A methionine on one helix of the target, a bacterial HTH cro/C1-type domain-containing protein, lay at the heart of the site, between a pair of glutamates and the C-terminal strand. The starting binder, a nanobody, ran its CDR3 along that strand through backbone hydrogen bonds.

Target sequence: MKQISEARTFDELLDIKYGKFGTEKRDEFEVKAKAFIVGEMIKEARKEAHLTQEQLATKTGTKKSYISRLENGKIDIQISTLFKIFEEGLGKRLGFTML

Starting nanobody: EVQLLESGGGLVQPGGSLRLSCAASGFSISEKFMSWVRQAPGKGPEWVSGIDDKGGNTYYADSVKGRFTISRDNSKNTLYLQMNSLRAEDTAVYYCARGYIVGGWLFWEYRGQGTLVTVSS

Folding the sequences together gives this model.
């Protein structure tokens, strides 16, 4: 098993630290990482739009506490909600594709 | 303010070539997964190509592999798409987009006017 210092790619580092895809530890990491990355996406876009969490919540018909938890990676957001936040709340066009 | 400004489109014959440019401001393209997406008349947007934030691994939709080349010039904060061997089905408005990779998915955000590419005899 390789040491972390021997990893050459990000995927290799994750395999060493959390195990390969399909293991319980790796699955838990992937779920938390997804929520964190989505939260950071929303926070960055909100700041670029010069909106507070409360203003974004108002624009999207949600509560400030929901926006806060979402941005802090505490909620696994549905894609429809993500699109609503970007298009209705932030005025940005969003698309997606599987790589 | 974040802006993406596409240019270089035009009318070309099948088999021709074009080079598209996207000048970015308000952020550094070296820090994002950058993409080209296109939208043909009456259709939804289609991701075409991407380049990652770590020094240039490049990615292509199957429909354009071998014909299109994405590149960037970080010193000019500009993204490029070289399009060769153009076909009628490449006719679309082309947009550059900022991307986010989440669990094997790419989410992409675009806001420019785009640049029209028309491939017609």
């Amino acid at each position: 098993m390789k040491q972390i210092s021997e990893a050459r790619t990000f995927d290799e580092l994750l395999d060493i630290k959390y195990g390969k895809f399909g293991t319980e530890k790796r699955d838990e990491f992937e779920v938390k990482a997804k929520a964190f990355i989505v939260g950071e996406m929303i926070k960055e876009a909100r700041k670029e739009a010069h909106l507070t969490q409360e203003q974004l919540a108002t624009k999207t018909g949600t509560k400030k506490s929901y926006i806060s938890r979402l941005e802090n990676g505490k909620i696994d957001i549905q894609i429809s909600t993500l699109f609503k936040i970007f298009e209705e709340g932030l005025g940005k066009r969003l698309g997606f594709t599987m790589l | 303010e974040v802006q993406l400004l596409e240019s270089g489109g035009g009318l070309v014959q099948p088999g021709g070539s074009l080079r598209l440019s996207c000048a970015a401001s308000g952020f550094s393209i070296s820090e994002k997964f950058m993409s080209w997406v296109r939208q043909a008349p009456g259709k939804g947007p289609e991701w075409v190509s991407g380049i990652d934030d770590k020094g240039g691994n490049t990615y292509y939709a199957d429909s354009v592999k071998g014909r299109f080349t994405i590149s960037r010039d970080n010193s000019k904060n500009t993204l490029y798409l070289q399009m060769n061997s153009l076909r009628a089905e490449d006719t679309a408005v082309y947009y550059c987009a900022r991307g986010y990779i989440v669990g094997g998915w790419l989410f992409w955000e675009y806001r420019g006017q785009g640049t029209l590419v028309t491939v017609s005899s």

All structures and effects on binding described here were computed, not measured in a laboratory. Numbering is sequential along each chain and follows no antibody scheme. Each round was compared with the reference, the best design up to that point.

## Round 1: G104F

Binder Gly104, in CDR3, formed a backbone hydrogen bond with target Leu99. Predicted binding by the G104F variant resembled that of the reference, which was retained. The bond persisted and the ring reached target Phe21 and Met98, to no evident advantage.

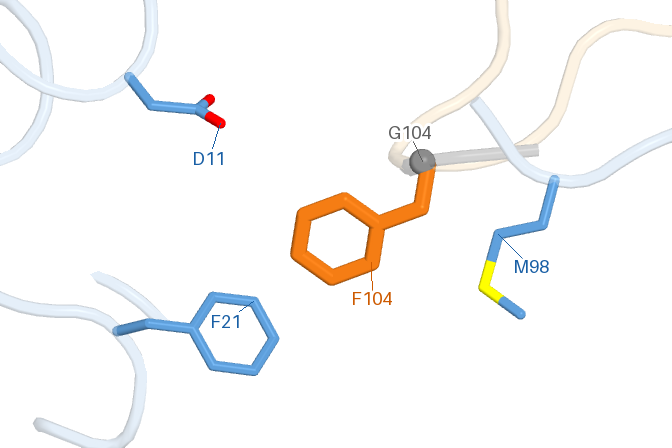
G104F near target Asp11, Phe21 and Met98, with the old side chain gray, the new one orange and target residues blue. Dashes in these pictures mark polar contacts in a single prediction; the text counts only contacts that most of the models share.

## Round 2: G104W

The same glycine, paired with target Leu99, next became tryptophan. With G104W, the binder was expected to bind about as tightly, and glycine stayed. The indole touched target Phe21 and the backbone bond survived, suggesting that the main chain mattered more here than added aromatic surface.

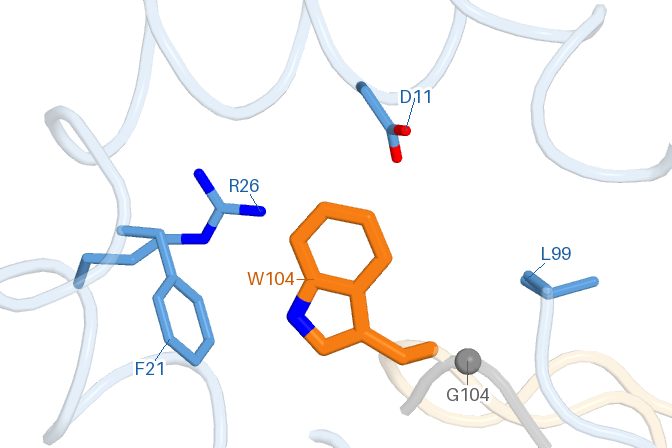
G104W with target Asp11, Phe21, Arg26 and Leu99.

## Round 3: R98N

At the base of CDR3, Arg98 formed a salt bridge with target Glu48 while lying near the like-charged target Lys92. On replacement by asparagine, predicted binding deteriorated, and arginine was kept. The variant could not be placed reliably, perhaps because a short, neutral amide could not sustain the charge pairing.

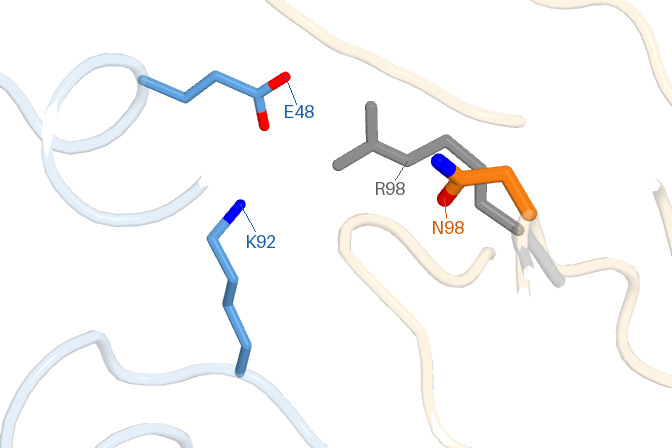
R98N laid onto the reference pose, beside target Glu48 and Lys92.

## Round 4: V102I

Val102 of CDR3 rested against Lys34, Ile37 and Val38 on the target helix. In the presence of V102I, modelled binding appeared unaffected, and the reference stood. Isoleucine met the same three residues, plausibly because it shares valine's β-branched shape.

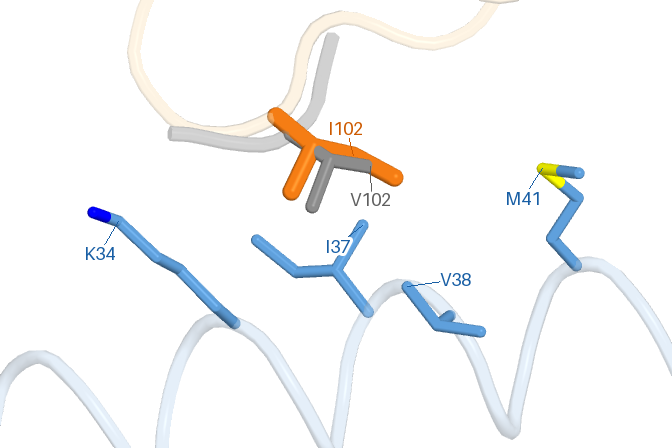
V102I against target Lys34, Ile37, Val38 and Met41.

## Round 5: F107L

Phe107 of CDR3 lay among target Leu82, Leu94 and Phe96. The model suggested that F107L left affinity about where it was, so the replacement was not adopted. Leucine contacted target Met41 and Phe96, apparently exchanging one set of hydrophobic contacts for a comparable one.

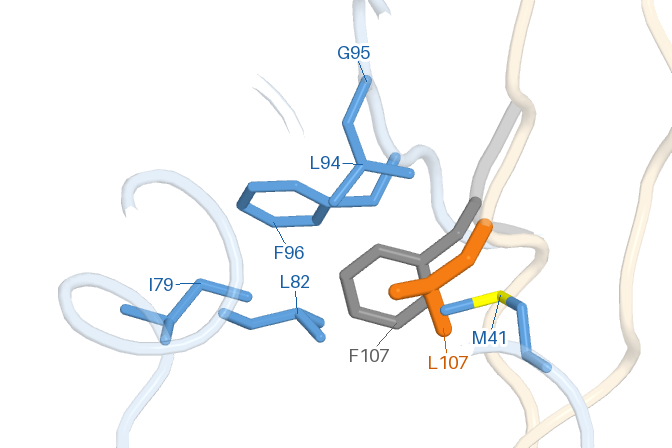
F107L among target Met41, Leu82, Leu94 and Phe96.

## Round 6: Y100D

Tyr100 of CDR3 covered target Met41 and hydrogen-bonded to target Glu44. Predicted binding by the Y100D variant trailed that of the reference, and it was discarded. No dependable arrangement emerged; aspartate probably sacrificed the packing while bringing a negative charge toward the glutamate.

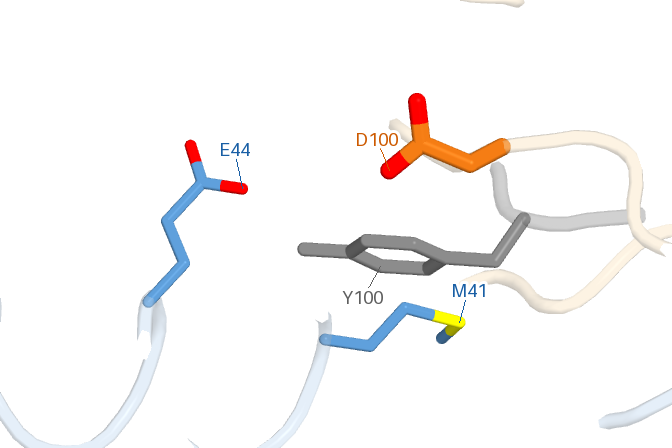
Y100D beside target Met41 and Glu44.

## Round 7: W105R

Trp105 of CDR3 lay across Phe96, Thr97 and Met98 of the target strand. With W105R, the binder was expected to bind less tightly, and tryptophan remained. The variant's position was uncertain, but a charged side chain may have suited this largely nonpolar surface poorly.

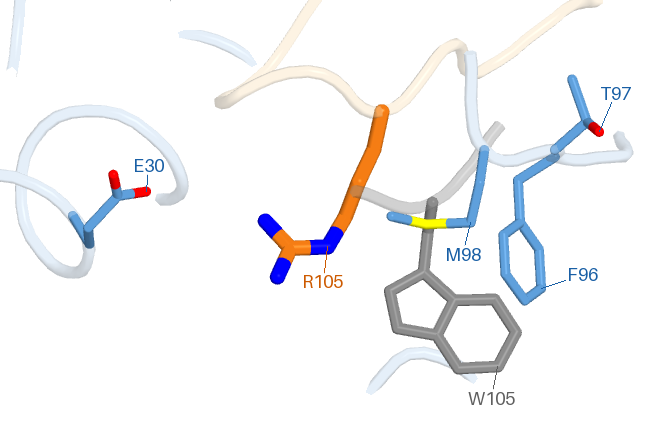
W105R with target Glu30, Phe96, Thr97 and Met98.

## Round 8: W108Y

Trp108 of CDR3 paired its backbone with target Gly95 and leaned on that residue and target Phe96. On replacement by tyrosine, predicted binding improved, and the variant became the reference. Tyrosine made the same contacts, while binder Arg111 lost a backbone hydrogen bond to target Arg93. The contacts did not explain the gain.

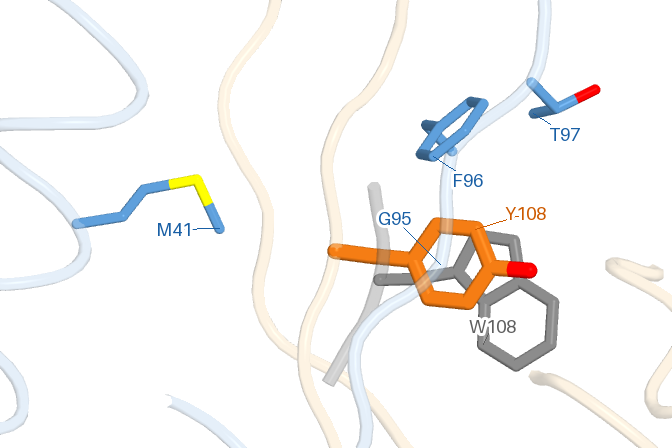
W108Y near target Met41, Gly95, Phe96 and Thr97.

## Round 9: E109I

Glu109 of CDR3 formed a salt bridge with target Lys92 but also sat close to target Glu48. In the presence of E109I, modelled binding appeared enhanced, and the replacement was carried forward. Isoleucine settled against target Phe86 and Leu94. Binder Tyr110 also gained a hydrogen bond to target Arg93, and binder Arg111 a contact with target Gly91. Hydrophobic packing and relief of charge repulsion probably outweighed the lost salt bridge.

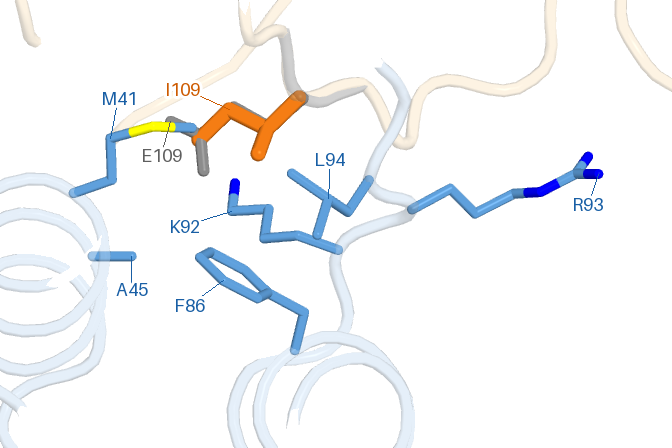
E109I among target Met41, Phe86, Lys92 and Leu94.

## Round 10: F107W

In the new reference, binder Phe107 touched target Lys34, Val38, Met41 and Phe96. The model suggested that F107W left affinity lower than before, and it was set aside. Tryptophan exchanged target Lys34 for Leu82, while binder Val102, Trp105 and Arg111 lost contacts, as though the larger ring had disturbed the fit of the loop.

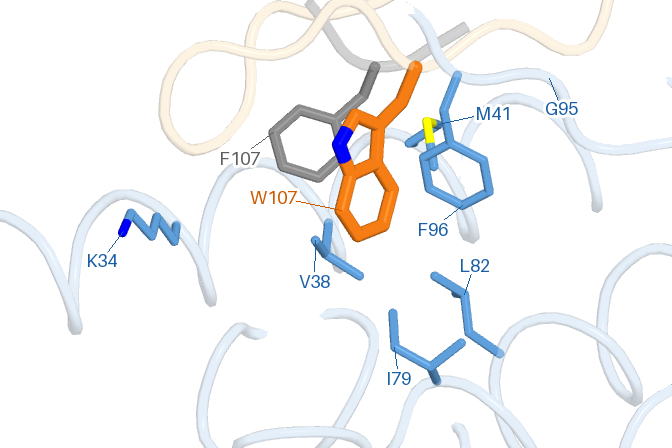
F107W among target Lys34, Val38, Met41, Leu82 and Phe96.

## Round 11: V102L

Binder Val102 now lay against target Ala33, Lys34 and Ile37. Predicted binding by the V102L variant fell far behind that of the reference, so valine was kept. Leucine gave up target Lys34 and reached Phe10, and binder Tyr110 lost its recently gained hydrogen bond. Since isoleucine had been tolerated, branching was a likelier cause than size.

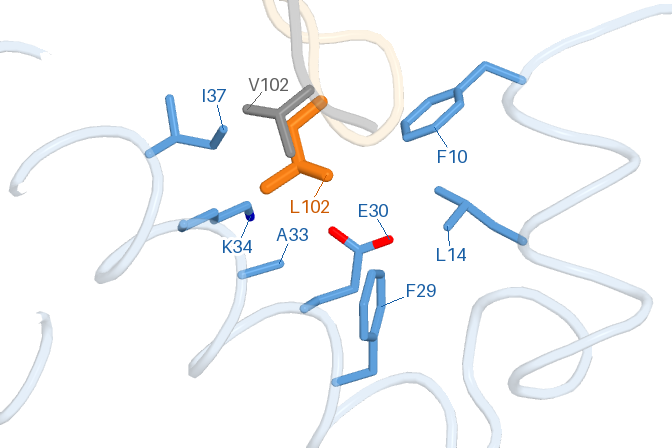
V102L near target Phe10, Ala33, Lys34 and Ile37.

## Round 12: K32Y, G104K, W105L and F107L

Four binder residues changed together. Lys32, in CDR1, had formed a salt bridge with target Glu44, and Gly104 a backbone bond with target Leu99. Trp105 had touched target Lys34, Phe96, Thr97 and Met98, while Phe107 had met target Lys34, Val38, Met41 and Phe96. With K32Y, G104K, W105L and F107L, the binder was expected to bind more tightly, and all four entered the reference.

Tyr32 lay against target Glu44 and hydrogen-bonded to it, and Lys104 preserved the backbone bond. Leu105 contacted target Phe96 and Met98, and Leu107 touched target Met41. Elsewhere, binder Arg98 gained a salt bridge to target Glu44 and no longer lay close to target Lys92, while framework Tyr95 engaged target Arg93. Smaller side chains may have eased the seating of the loop, although this round could credit no single replacement.

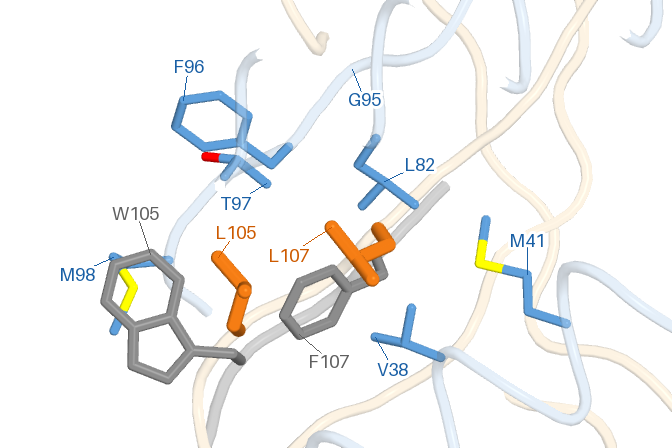
F107L and W105L with target Val38, Met41, Phe96 and Met98.

## Round 13: F33M, Y100F, V102T and L106K

Phe33 of CDR1 touched target Leu99. In CDR3, Tyr100 covered target Met41 and Glu44, hydrogen-bonding to the latter, and Val102 met target Lys34 and Ile37. Binder Leu106 paired with the backbone of target Thr97 and contacted both it and Leu99. On introduction of F33M, Y100F, V102T and L106K, predicted binding deteriorated sharply, and none was kept. The complex could not be modelled with confidence. Loss of the tyrosine hydroxyl or added polarity at packing positions may have contributed, but the effects were inseparable.

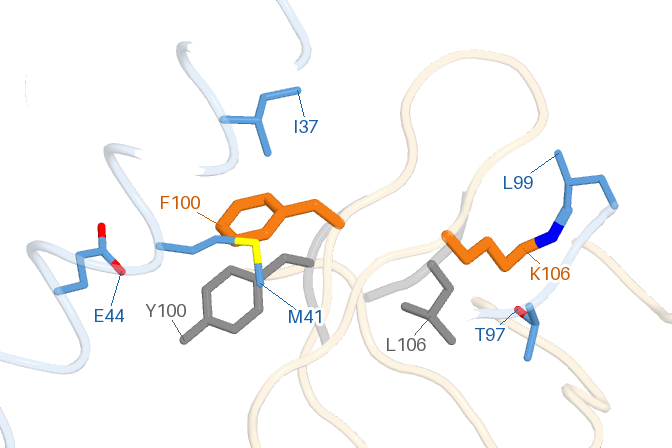
L106K and Y100F with target Ile37, Met41, Glu44, Thr97 and Leu99.

## Round 14: L107F

Binder Leu107, resting on target Met41, was returned to phenylalanine. In the presence of L107F, modelled binding appeared diminished, and leucine stayed. The ring added target Val38, Leu94 and Phe96 as partners, while binder Ile109 lost touch with target Lys92. Given the near tie in round 5, the preference for leucine seemed to depend on the surrounding replacements.

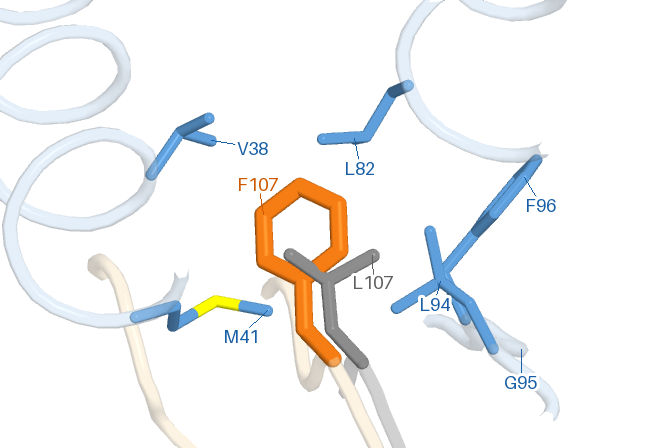
L107F among target Val38, Met41, Leu94 and Phe96.

## Round 15: L107D

The same leucine against target Met41 was then replaced by aspartate. The model suggested that L107D left affinity far lower than before, and the reference was retained. No trustworthy placement was found, consistent with the cost of burying a carboxylate among hydrophobic side chains.

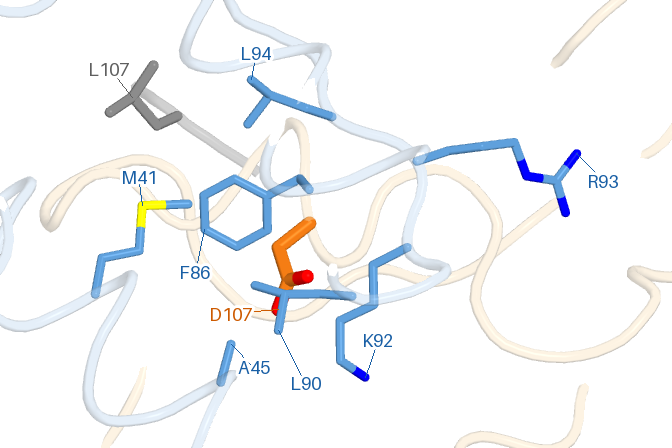
L107D laid onto the reference pose, near target Met41, Phe86 and Leu94.

## Round 16: R98K

Binder Arg98 by now bridged both target Glu44 and Glu48. Predicted binding by the R98K variant resembled that of the reference, and arginine remained. Lysine preserved both salt bridges; at target Arg93, binder Tyr95 lost its contacts while binder Tyr110 regained a hydrogen bond. Taken with R98N, this suggested that a long, positive side chain was what mattered.

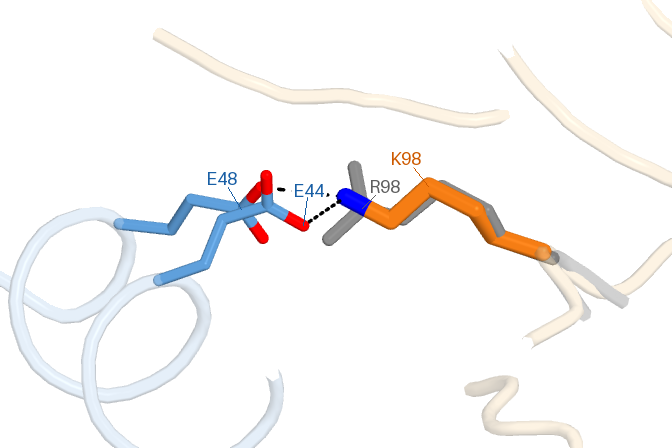
R98K beside target Glu44 and Glu48.

## Round 17: I109G

Binder Ile109 nestled against target Phe86, Lys92 and Leu94. With I109G, the binder was expected to bind far less tightly, and isoleucine was kept. The binding geometry was unresolved. Glycine presumably removed the packing and loosened the backbone, implying that isoleucine offered more than the mere absence of a negative charge.

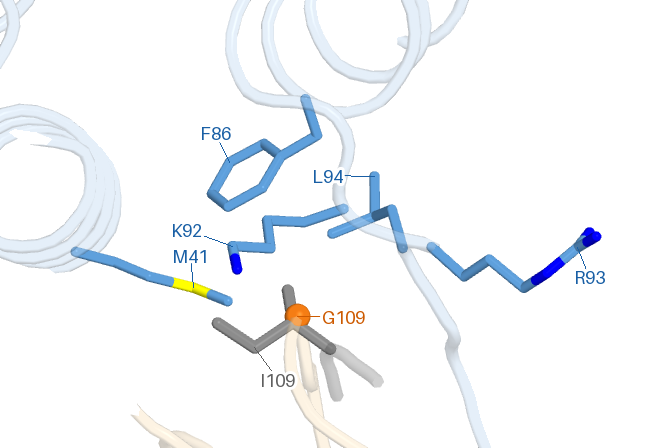
I109G near target Met41, Phe86, Lys92 and Leu94.

## The resulting design

The best design was that of round 12, carrying K32Y, G104K, W105L, F107L, W108Y and E109I. Its predicted binding far surpassed that of the starting nanobody, although its interface was modelled with only moderate confidence.

Final sequence: EVQLLESGGGLVQPGGSLRLSCAASGFSISEYFMSWVRQAPGKGPEWVSGIDDKGGNTYYADSVKGRFTISRDNSKNTLYLQMNSLRAEDTAVYYCARGYIVGKLLLYIYRGQGTLVTVSS

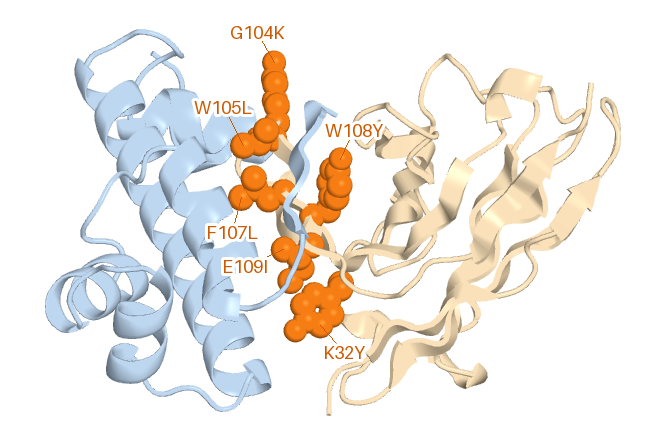
The final complex, with the target pale blue, the binder pale orange and side chains that differ from the start as orange spheres.

The predictions favored a binder whose backbone at positions 104, 106, 108 and 110 paired with target Leu99, Thr97, Gly95 and Arg93, respectively. Along this stretch, position 104 accepted varied side chains, and tyrosine was preferred to tryptophan at 108. Medium-sized hydrophobic residues suited the intervening positions: isoleucine at 109 against target Phe86 and Leu94, leucine at 107 against target Met41, and leucine at 105, tested only in combination.

Facing the target helix, the favored binder offered valine or isoleucine at 102, tyrosine at 100, and arginine or lysine at 98 for target Glu44 and Glu48. The predictions argued against aspartate at 100 or 107, arginine at 105, asparagine at 98, leucine at 102, excess bulk at 107, and glutamate or glycine at 109.